# Recognition of a PhnB-like protein by a helical minibinder

The surface covered by the binder lay mainly on the β-strands of a PhnB-like domain-containing protein from Bacteroidales. It offered valine, phenylalanine and histidine side chains, bordered by polar and charged groups. The binder was a 68-residue miniprotein that presented two helices to this surface.

Target sequence: MKLKVHLVYPGTCEEAFNLYKEALNGEIVFTFRKKEDKTFQSAETDKEKISHMVLNTQHFELAGEDANSGEIVKNGNNNKLVLSFYNPDDLHRVFNLLSKDGTIVSPLEKTFFTEAIGEIIDKYGIYWIIMMSDDNYSA

Starting binder sequence: SKKIIKKLIKLTEKEIKGHKDEVKELAELAKDAPKSVQQKMKNAAEDNIDQVVILSRLLRALKEELAK

In silico complex, binder last:
């Protein structure tokens, strides 16, 4: 059994995944465009959009796709991706990259459980919690 | 040795390409396939993508070892 993260975008999947590639030091290892997906008749304006894209990082993978033209992508507040960091410089770098042109829901602040935790919605509508790892306090 | 690492890189790149090519071939043939096999073809395409992910991590590790 495996759990996978699969994200849906209104035509911005490739832009979003290029941001995540930079922010997470990842590699886009698979790209399948709607024009290549013969199980789906794509509108001419959708041909270069993403049917399936996979980003690999050292620690996990993300998958994504673009919705078809005319389909509504509704961003919710009941699912959040949590990134835990051991290095505070990496945490601040990723927080700044993912929050650019997005929304800072909660700015980075120290709590009893972590040296830094913050919450953002990125430019493409994905909710992220960015925090220092609990392992930094287990000594 | 670096010679063995280079051979492993070439093998891994070949296997990644093979899995990517199979996904494209399965997608091309799926529209004309009998309905009784279409779900199995989708499952096979997904399995190939999973192998690309796994092998891409191996490839990254091999390239890092070569760069030492």
């Amino acid at each position: 059994m495996k759990l996978k993260v699969h994200l849906v975008y209104p035509g911005t999947c490739e832009e979003a995944f290029n941001l995540y590639k930079e922010a997470l030091n990842g590699e886009i290892v698979f790209t399948f465009r709607k024009k290549e997906d013969k199980t789906f008749q794509s509108a001419e304006t959708d041909k270069e959009k993403i049917s399936h894209m996979v980003l690999n990082t050292q620690h996990f993978e993300l998958a994504g796709e673009d919705a078809n033209s005319g389909e509504i992508v509704k961003n919710g507040n009941n699912n959040k991706l949590v990134l835990s960091f051991y290095n505070p410089d990496d945490l601040h770098r990723v927080f700044n990259l993912l929050s650019k042109d997005g929304t800072i829901v909660s700015p980075l602040e120290k709590t009893f459980f972590t040296e830094a935790i913050g919450e953002i919605i990125d430019k493409y509508g994905i909710y992220w919690i960015i925090m220092m790892s609990d392992d930094n306090y287990s000594a | 040795s670096k010679k063995i690492i280079k051979k492993l890189i070439k093998l891994t790149e070949k296997e990644i390409k093979g899995h990517k090519d199979e996904v494209k071939e399965l997608a091309e043939l799926a529209k004309d396939a009998p309905k009784s096999v279409q779900q199995k073809m989708k499952n096979a395409a997904e399995d190939n993508i999973d192998q690309v992910v796994i092998l891409s991590r191996l490839l990254r590790a091999l390239k890092e070892e070569l760069a030492k």

All structures and binding effects described here were computed, and none was measured by experiment. Every replacement was made in the binder, and each trial was built on and compared with the current lead, the best design up to that point.

## Trial 1. Positions 20 and 24

Histidine in place of Lys20, with aspartate in place of Lys24, was predicted to weaken binding. In the first helix, Lys20 had lain against target Phe30 and hydrogen-bonded to the backbone of target Val29, while Lys24 grazed target Phe32 and Glu36. The variant could not be placed reliably. Histidine's shorter reach or aspartate's charge near Glu36 may have been responsible.

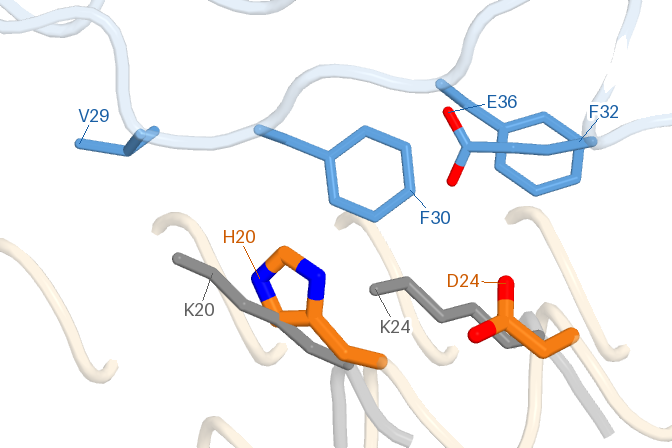
His20 and Asp24 are shown with target Val29, Phe30, Phe32 and Glu36, with old side chains gray, new ones orange and target residues blue. Here and below, any dashes link polar atoms that lie close in one sampled model; only those that persist from model to model count as bonds in the text.

## Trial 2. Positions 23, 24, 27 and 57

Leucine in place of Val23, alanine in place of Lys24, lysine in place of Ala27 and isoleucine in place of Arg57 gave a large predicted loss. Val23 and Ala27 had rested on target Phe30 and Phe32, respectively. Arg57, in the second helix, had paired with target Glu61 and hydrogen-bonded to the backbone of target Thr57 and Phe60, which an isoleucine side chain cannot do. No dependable binding geometry emerged, and the individual effects remained unresolved.

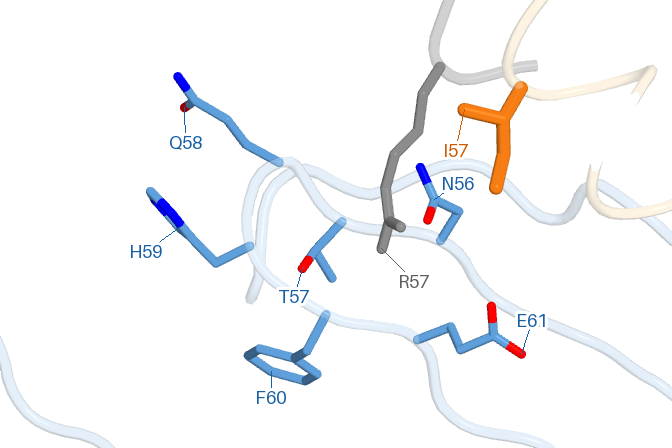
Isoleucine in place of Arg57 is shown beside target Asn56 through Glu61.

## Trial 3. Positions 28, 52, 53 and 56

Aspartate in place of Glu28, arginine in place of Val52, serine in place of Val53 and glycine in place of Ser56 were together computed to be strongly unfavorable. Glu28 had touched target Lys38, Val52 and Ser56 had covered target Val29, and Val53 had met target Asn56 and Glu61. The variant's placement was uncertain. Disturbed packing around Val29 was one plausible cause, as was glycine's tendency to loosen a helix.

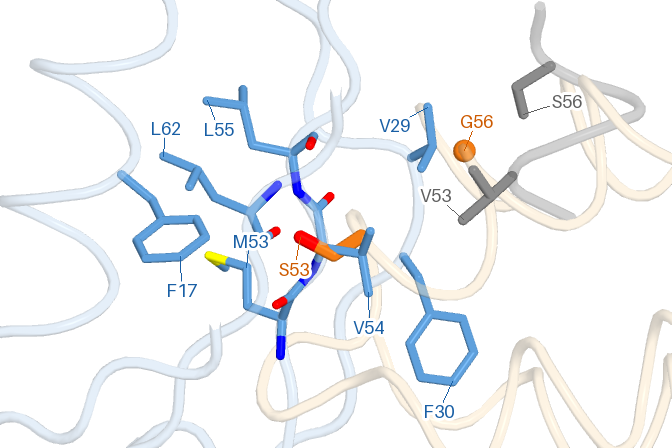
Ser53 and Gly56 are overlaid on the earlier design's pose near target Val29, Phe30 and Val54.

## Trial 4. Position 53

With tyrosine in place of Val53, predicted affinity was much lower. Valine had rested against target Glu61 while its backbone hydrogen-bonded to target Asn56. The variant had no trustworthy docked structure, but that backbone bond implied a close approach, probably leaving too little room for an aromatic ring.

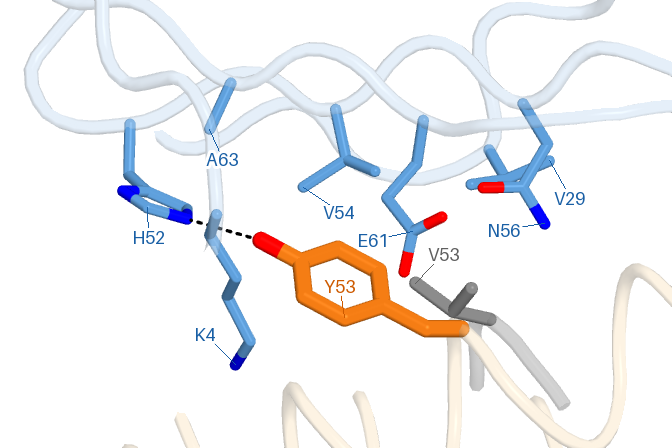
Tyrosine in place of Val53 is shown among target Val54, Asn56 and Glu61.

## Trial 5. Positions 20 and 57

Methionine in place of Lys20 and lysine in place of Arg57 were predicted to destabilize the complex. Met20 still lay on target Phe30 and Lys57 still formed a salt bridge with target Glu61, but both positions lost their hydrogen bonds to the target backbone. Binder Val52 also left target Val29. Preserving packing and charge was apparently insufficient: methionine has no side-chain donor, and lysine lacks arginine's broad array of them.

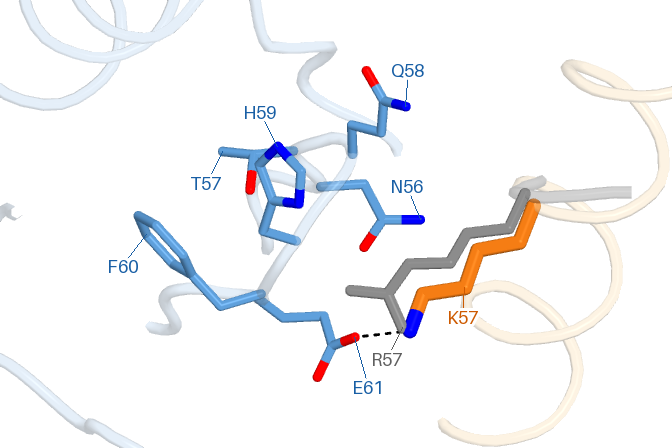
Lysine in place of Arg57 is shown with target Thr57, Phe60 and Glu61.

## Trial 6. Positions 31, 49, 50 and 60

A large predicted loss followed from glutamate in place of Lys31, arginine in place of Ile49, tryptophan in place of Asp50 and lysine in place of Arg60. Lys31 and Arg60 had only brushed the target, whereas Ile49 had nestled against target Phe30 and His52, and Asp50 had paired with target Lys4. The new arrangement was unresolved. Putting charge into a hydrophobic contact and removing a salt bridge could both have contributed.

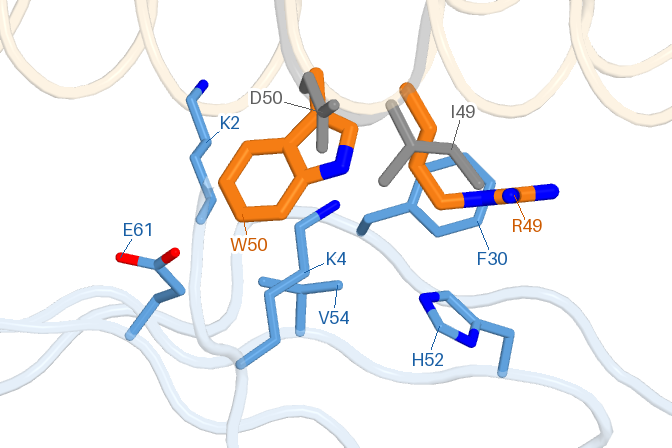
Trp50 and Arg49 are overlaid on the earlier design's pose near target Lys4, Phe30 and His52.

## Trial 7. Position 27

Glutamate in place of Ala27 was computed to be unfavorable. Alanine had touched target Phe32; glutamate instead lay against target His52 and hydrogen-bonded to it. Binder Lys24 gained a salt bridge with target Glu36, but binder Asp50 came near the like-charged target Glu61, and binder Val53 and Arg57 lost their bonds to target Asn56 and Phe60, respectively. Accommodating the longer side chain seemed to disturb the second helix's fit.

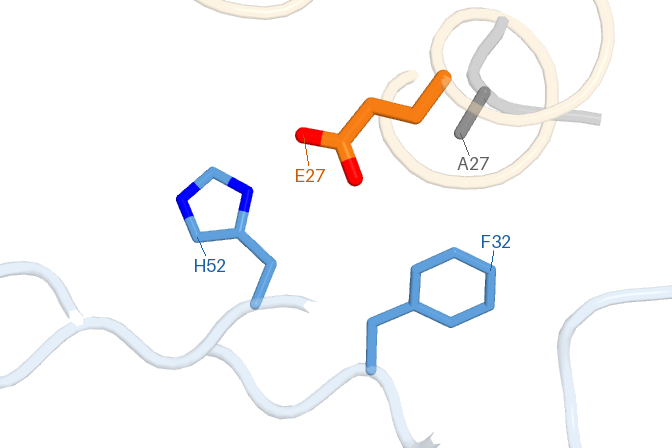
Glutamate in place of Ala27 is shown with target Phe32 and His52, with the old binder overlaid on the new pose.

## Trial 8. Position 23

Predicted affinity was lower with glycine in place of Val23. Valine's contact with target Phe30 disappeared, and binder Lys24 moved against target Phe30 and Phe32, bonding to the backbone of target Thr31. Binder Ala27 lost Phe32, and binder Arg57 lost its bond to target Phe60. Valine's nonpolar bulk probably helped to seat the first helix.

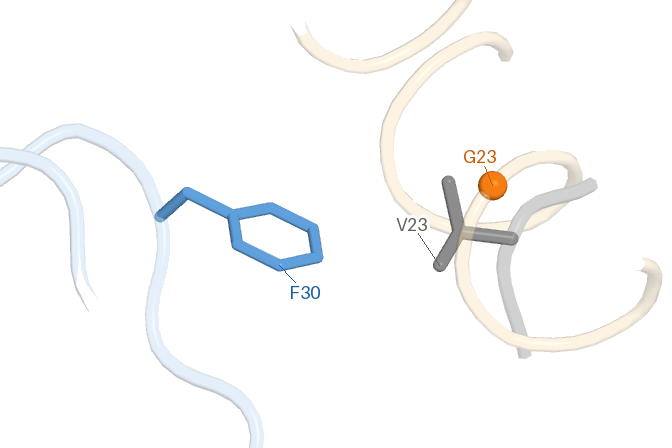
Glycine in place of Val23 is shown opposite target Phe30.

## Trial 9. Position 60

Asparagine in place of Arg60 left predicted affinity essentially unchanged, and the current lead was kept. Arginine had skimmed target Asn25, Thr57 and Gln58. Asparagine hydrogen-bonded to target Glu27, and binder Lys24 paired with target Glu36. These peripheral bonds may have been worth little because water competes for exposed polar groups.

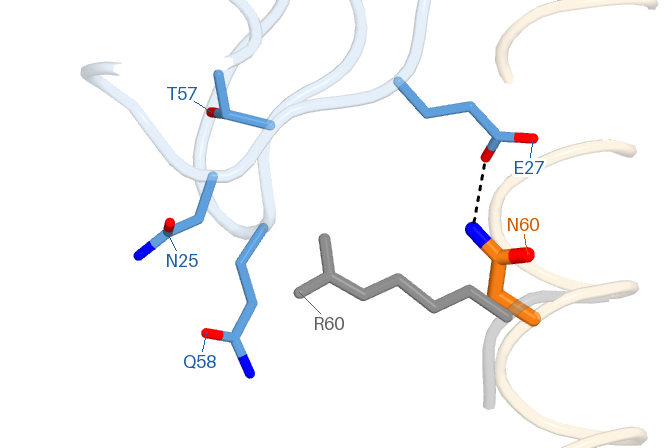
Asparagine in place of Arg60 is shown with target Asn25, Glu27, Thr57 and Gln58.

## Trial 10. Positions 28, 30, 57 and 60

Phenylalanine in place of Glu28, proline in place of Ala30 and glutamate in place of both Arg57 and Arg60 were predicted to weaken binding greatly. Glu28 and Ala30 had bordered target Lys38 and Thr39. Although no reliable complex was obtained, the chemistry suggested hazards: proline disrupts helices, and Glu57 put negative charge where arginine had paired with target Glu61.

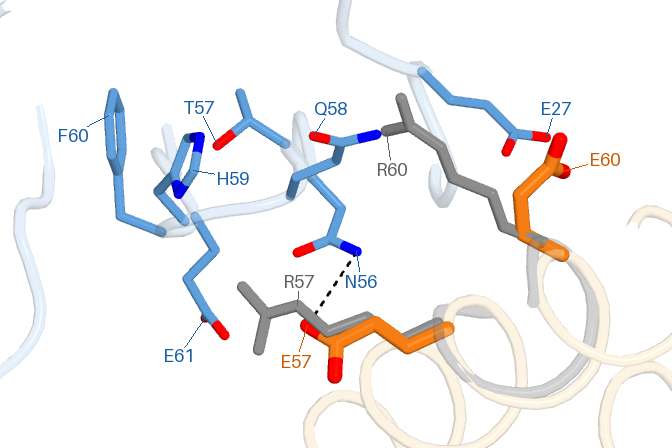
Glutamates in place of Arg57 and Arg60 are shown near target Glu27, Thr57 and Glu61.

## Trial 11. Positions 4, 11, 41 and 60

Glutamate in place of both Ile4 and Leu11, leucine in place of Met41 and serine in place of Arg60 were predicted to stabilize the complex. This variant became the current lead. Positions 4, 11 and 41 had no persistent target contact before or after, and Ser60 gave up arginine's glancing ones. Binder Lys24 gained a salt bridge with target Glu36, but that had also appeared in trials 7 and 9 without a net benefit, so the contacts left the result unexplained.

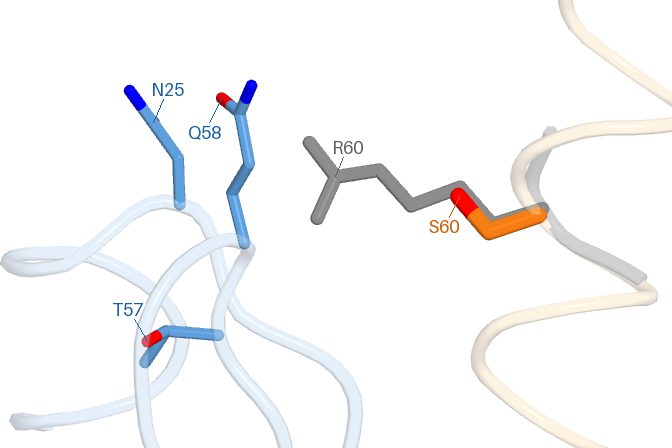
Serine in place of Arg60 is shown near target Asn25, Thr57 and Gln58.

## Trial 12. Positions 49 and 53

Glutamate in place of Ile49, with histidine in place of Val53, was computed to be highly unfavorable. The variant could not be positioned with certainty. Glutamate put a charge where isoleucine had covered target Phe30 and His52, and histidine, like tyrosine earlier, may have crowded the backbone's approach to target Asn56.

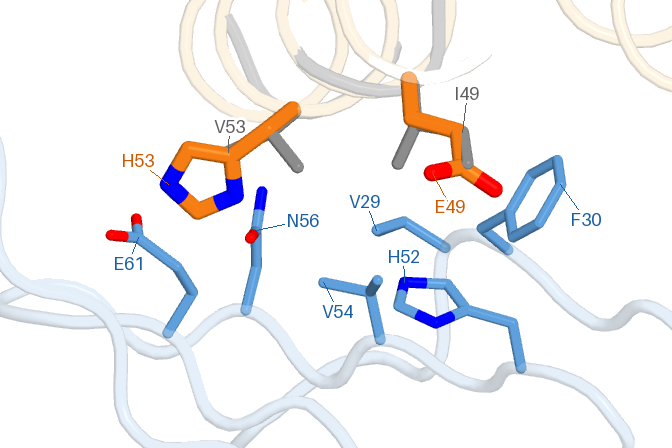
His53 and Glu49 are overlaid on the earlier design's pose near target Phe30, His52 and Asn56.

## Trial 13. Positions 20, 24, 30 and 49

Predicted affinity was far lower with valine in place of Lys20, glutamate in place of Lys24, leucine in place of Ala30 and arginine in place of Ile49. Ala30 had been marginal to the interface. The other replacements removed the donor to target Val29, reversed the charge facing target Glu36 and again introduced charge beside target Phe30. Any could have mattered, and no credible bound structure was available.

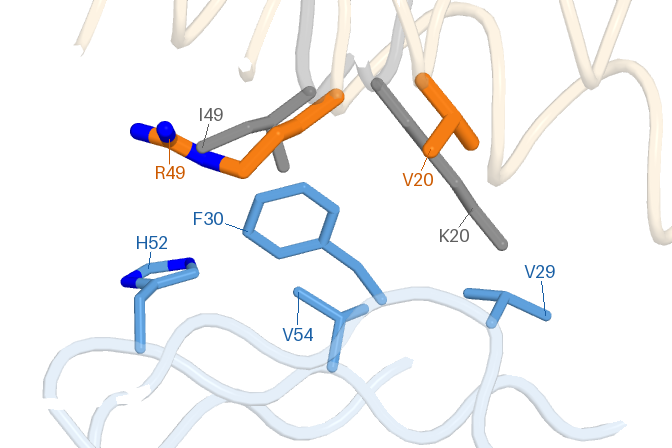
Arg49 and Val20 are shown with target Val29, Phe30, His52 and Val54.

## Trial 14. Position 49

Leucine in place of Ile49 produced a predicted loss. Leucine kept the contact with target Phe30 but not with target His52, and binder Arg57 lost a backbone bond to target Gln58. New contacts from binder Lys24, Lys31 and Asp50, to target Phe30, Thr39 and Lys2 respectively, did not compensate. Because the two side chains are isomers, the position of the branch appeared to matter.

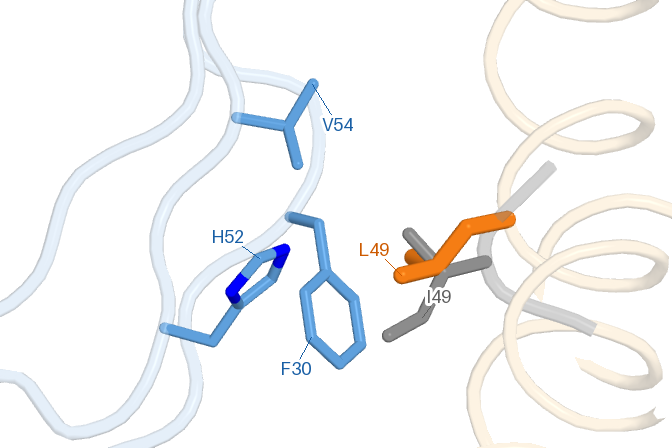
Leucine in place of Ile49 is shown with target Phe30, His52 and Val54.

## Trial 15. Position 27

Asparagine in place of Ala27 was predicted to strengthen binding and was carried into the current lead. It retained alanine's contact with target Phe32, settled against target Asp37, and hydrogen-bonded to both Asp37 and the backbone of target Lys38. Binder Asp50 gained a salt bridge with target Lys2, while binder Lys24 and Glu28 released target Glu36 and Lys38. The short amide seemed well matched to a site where an aromatic ring adjoined a polar loop.

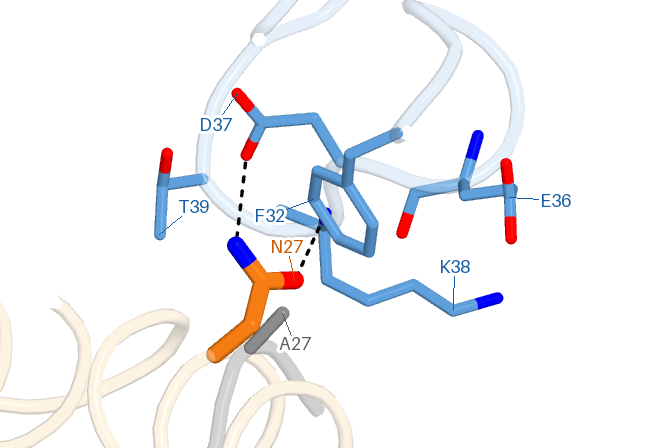
Asparagine in place of Ala27 is shown with target Phe32, Asp37 and Lys38.

## Trial 16. Position 27

Glutamine in place of Asn27 gave a large predicted loss. It still touched target Phe32, but the packing on target Asp37 and the hydrogen bonds to the loop vanished. One extra methylene presumably carried the same amide out of register with its partners.

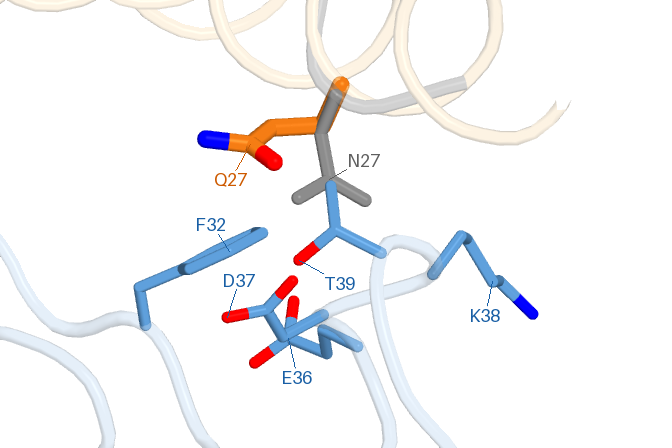
Glutamine in place of Asn27 is shown with target Phe32, Asp37 and Lys38.

## Trial 17. Positions 46 and 53

Methionine in place of Glu46 and serine in place of Val53 brought a predicted gain, and both entered the current lead. Glu46 had scarcely reached target Lys4, whereas methionine lay against target His52. Serine kept the backbone bond to target Asn56 and exchanged valine's packing on target Glu61 for hydrogen bonds to both residues. These additions apparently outweighed the loss of binder Arg57's salt bridge with Glu61 and the approach of binder Asp50 to that same acid. Neither replacement was tested alone, although serine now seemed unlikely to have been the sole problem in trial 3.

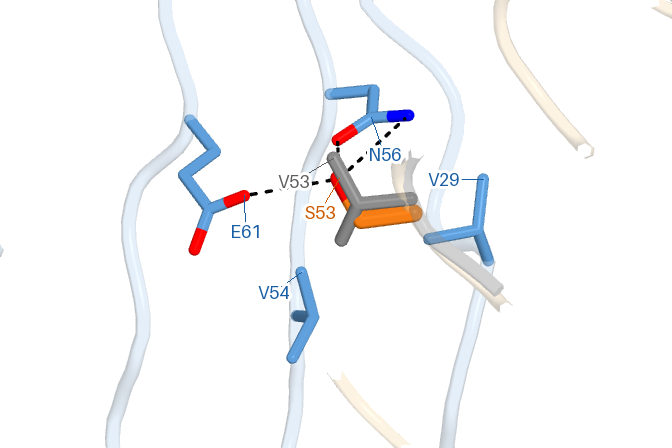
Serine in place of Val53 is shown with target Val29, Val54, Asn56 and Glu61.

## Trial 18. Positions 27 and 49

Leucine in place of Asn27, with phenylalanine in place of Ile49, was predicted to destabilize the complex severely. The binding geometry was left in doubt. Leucine could not reproduce asparagine's hydrogen bonds to target Asp37 and Lys38, and phenylalanine may have been too bulky for isoleucine's site against target Phe30 and His52.

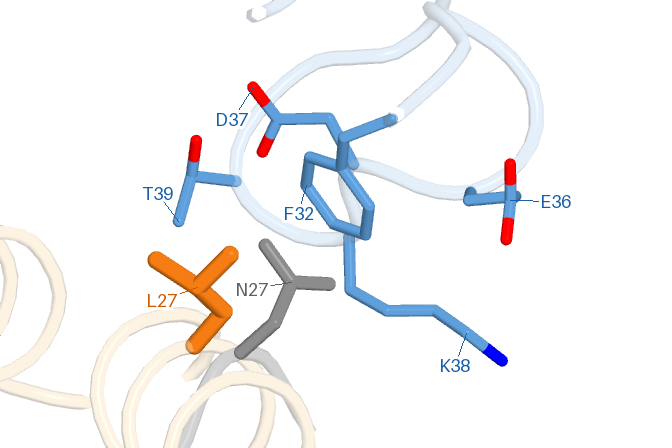
Leucine in place of Asn27 is shown with target Phe32, Asp37 and Lys38.

## The resulting design

The best design came from trial 17 and carried Glu4, Glu11, Asn27, Leu41, Met46, Ser53 and Ser60. Its interface was modelled with confidence, and it was computed to be far more favorable than the starting design.

Final binder sequence: SKKEIKKLIKETEKEIKGHKDEVKELNELAKDAPKSVQQKLKNAAMDNIDQVSILSRLLSALKEELAK

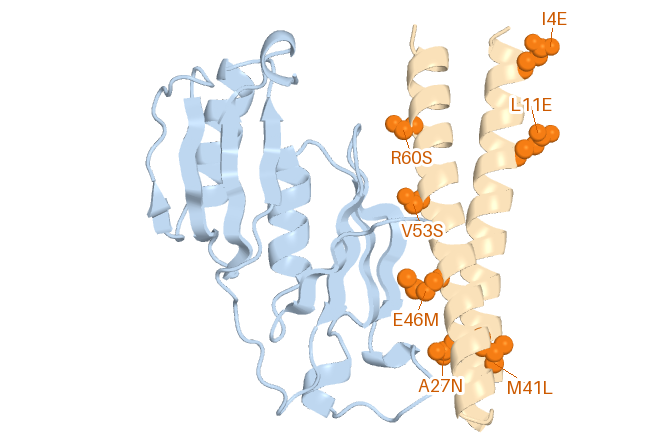
The final complex is shown with the target pale blue, the binder pale orange and the side chains that differ from the start as orange spheres.

## What the predictions favored

The predictions favored close nonpolar packing on target Phe30 and His52. Binder Val23 and the aliphatic stem of Lys20 covered Phe30, Ile49 spanned both rings, and Met46 added contact with His52. Glycine at 23 and even leucine at 49 were computed to be unfavorable, and every variant with a charge at 49 fared poorly, though each also carried other replacements.

Around that patch, the predictions favored short polar side chains. Binder position 27 was best served by asparagine, which reached target Phe32, Asp37 and Lys38; the longer glutamine and glutamate were disfavored. Position 53 suited a small residue, with serine able to bond to target Asn56 and Glu61, and rings there were best avoided.

The best design also retained binder Asp50 opposite target Lys2 and Lys4, Ser56 against target Val29, and Arg57 as a donor to the backbone of target Thr57 and Gln58, although none was varied alone. Binder position 60 was permissive. Overall, the predictions favored side chains of the right length and branching, and an added polar contact did not by itself ensure a gain.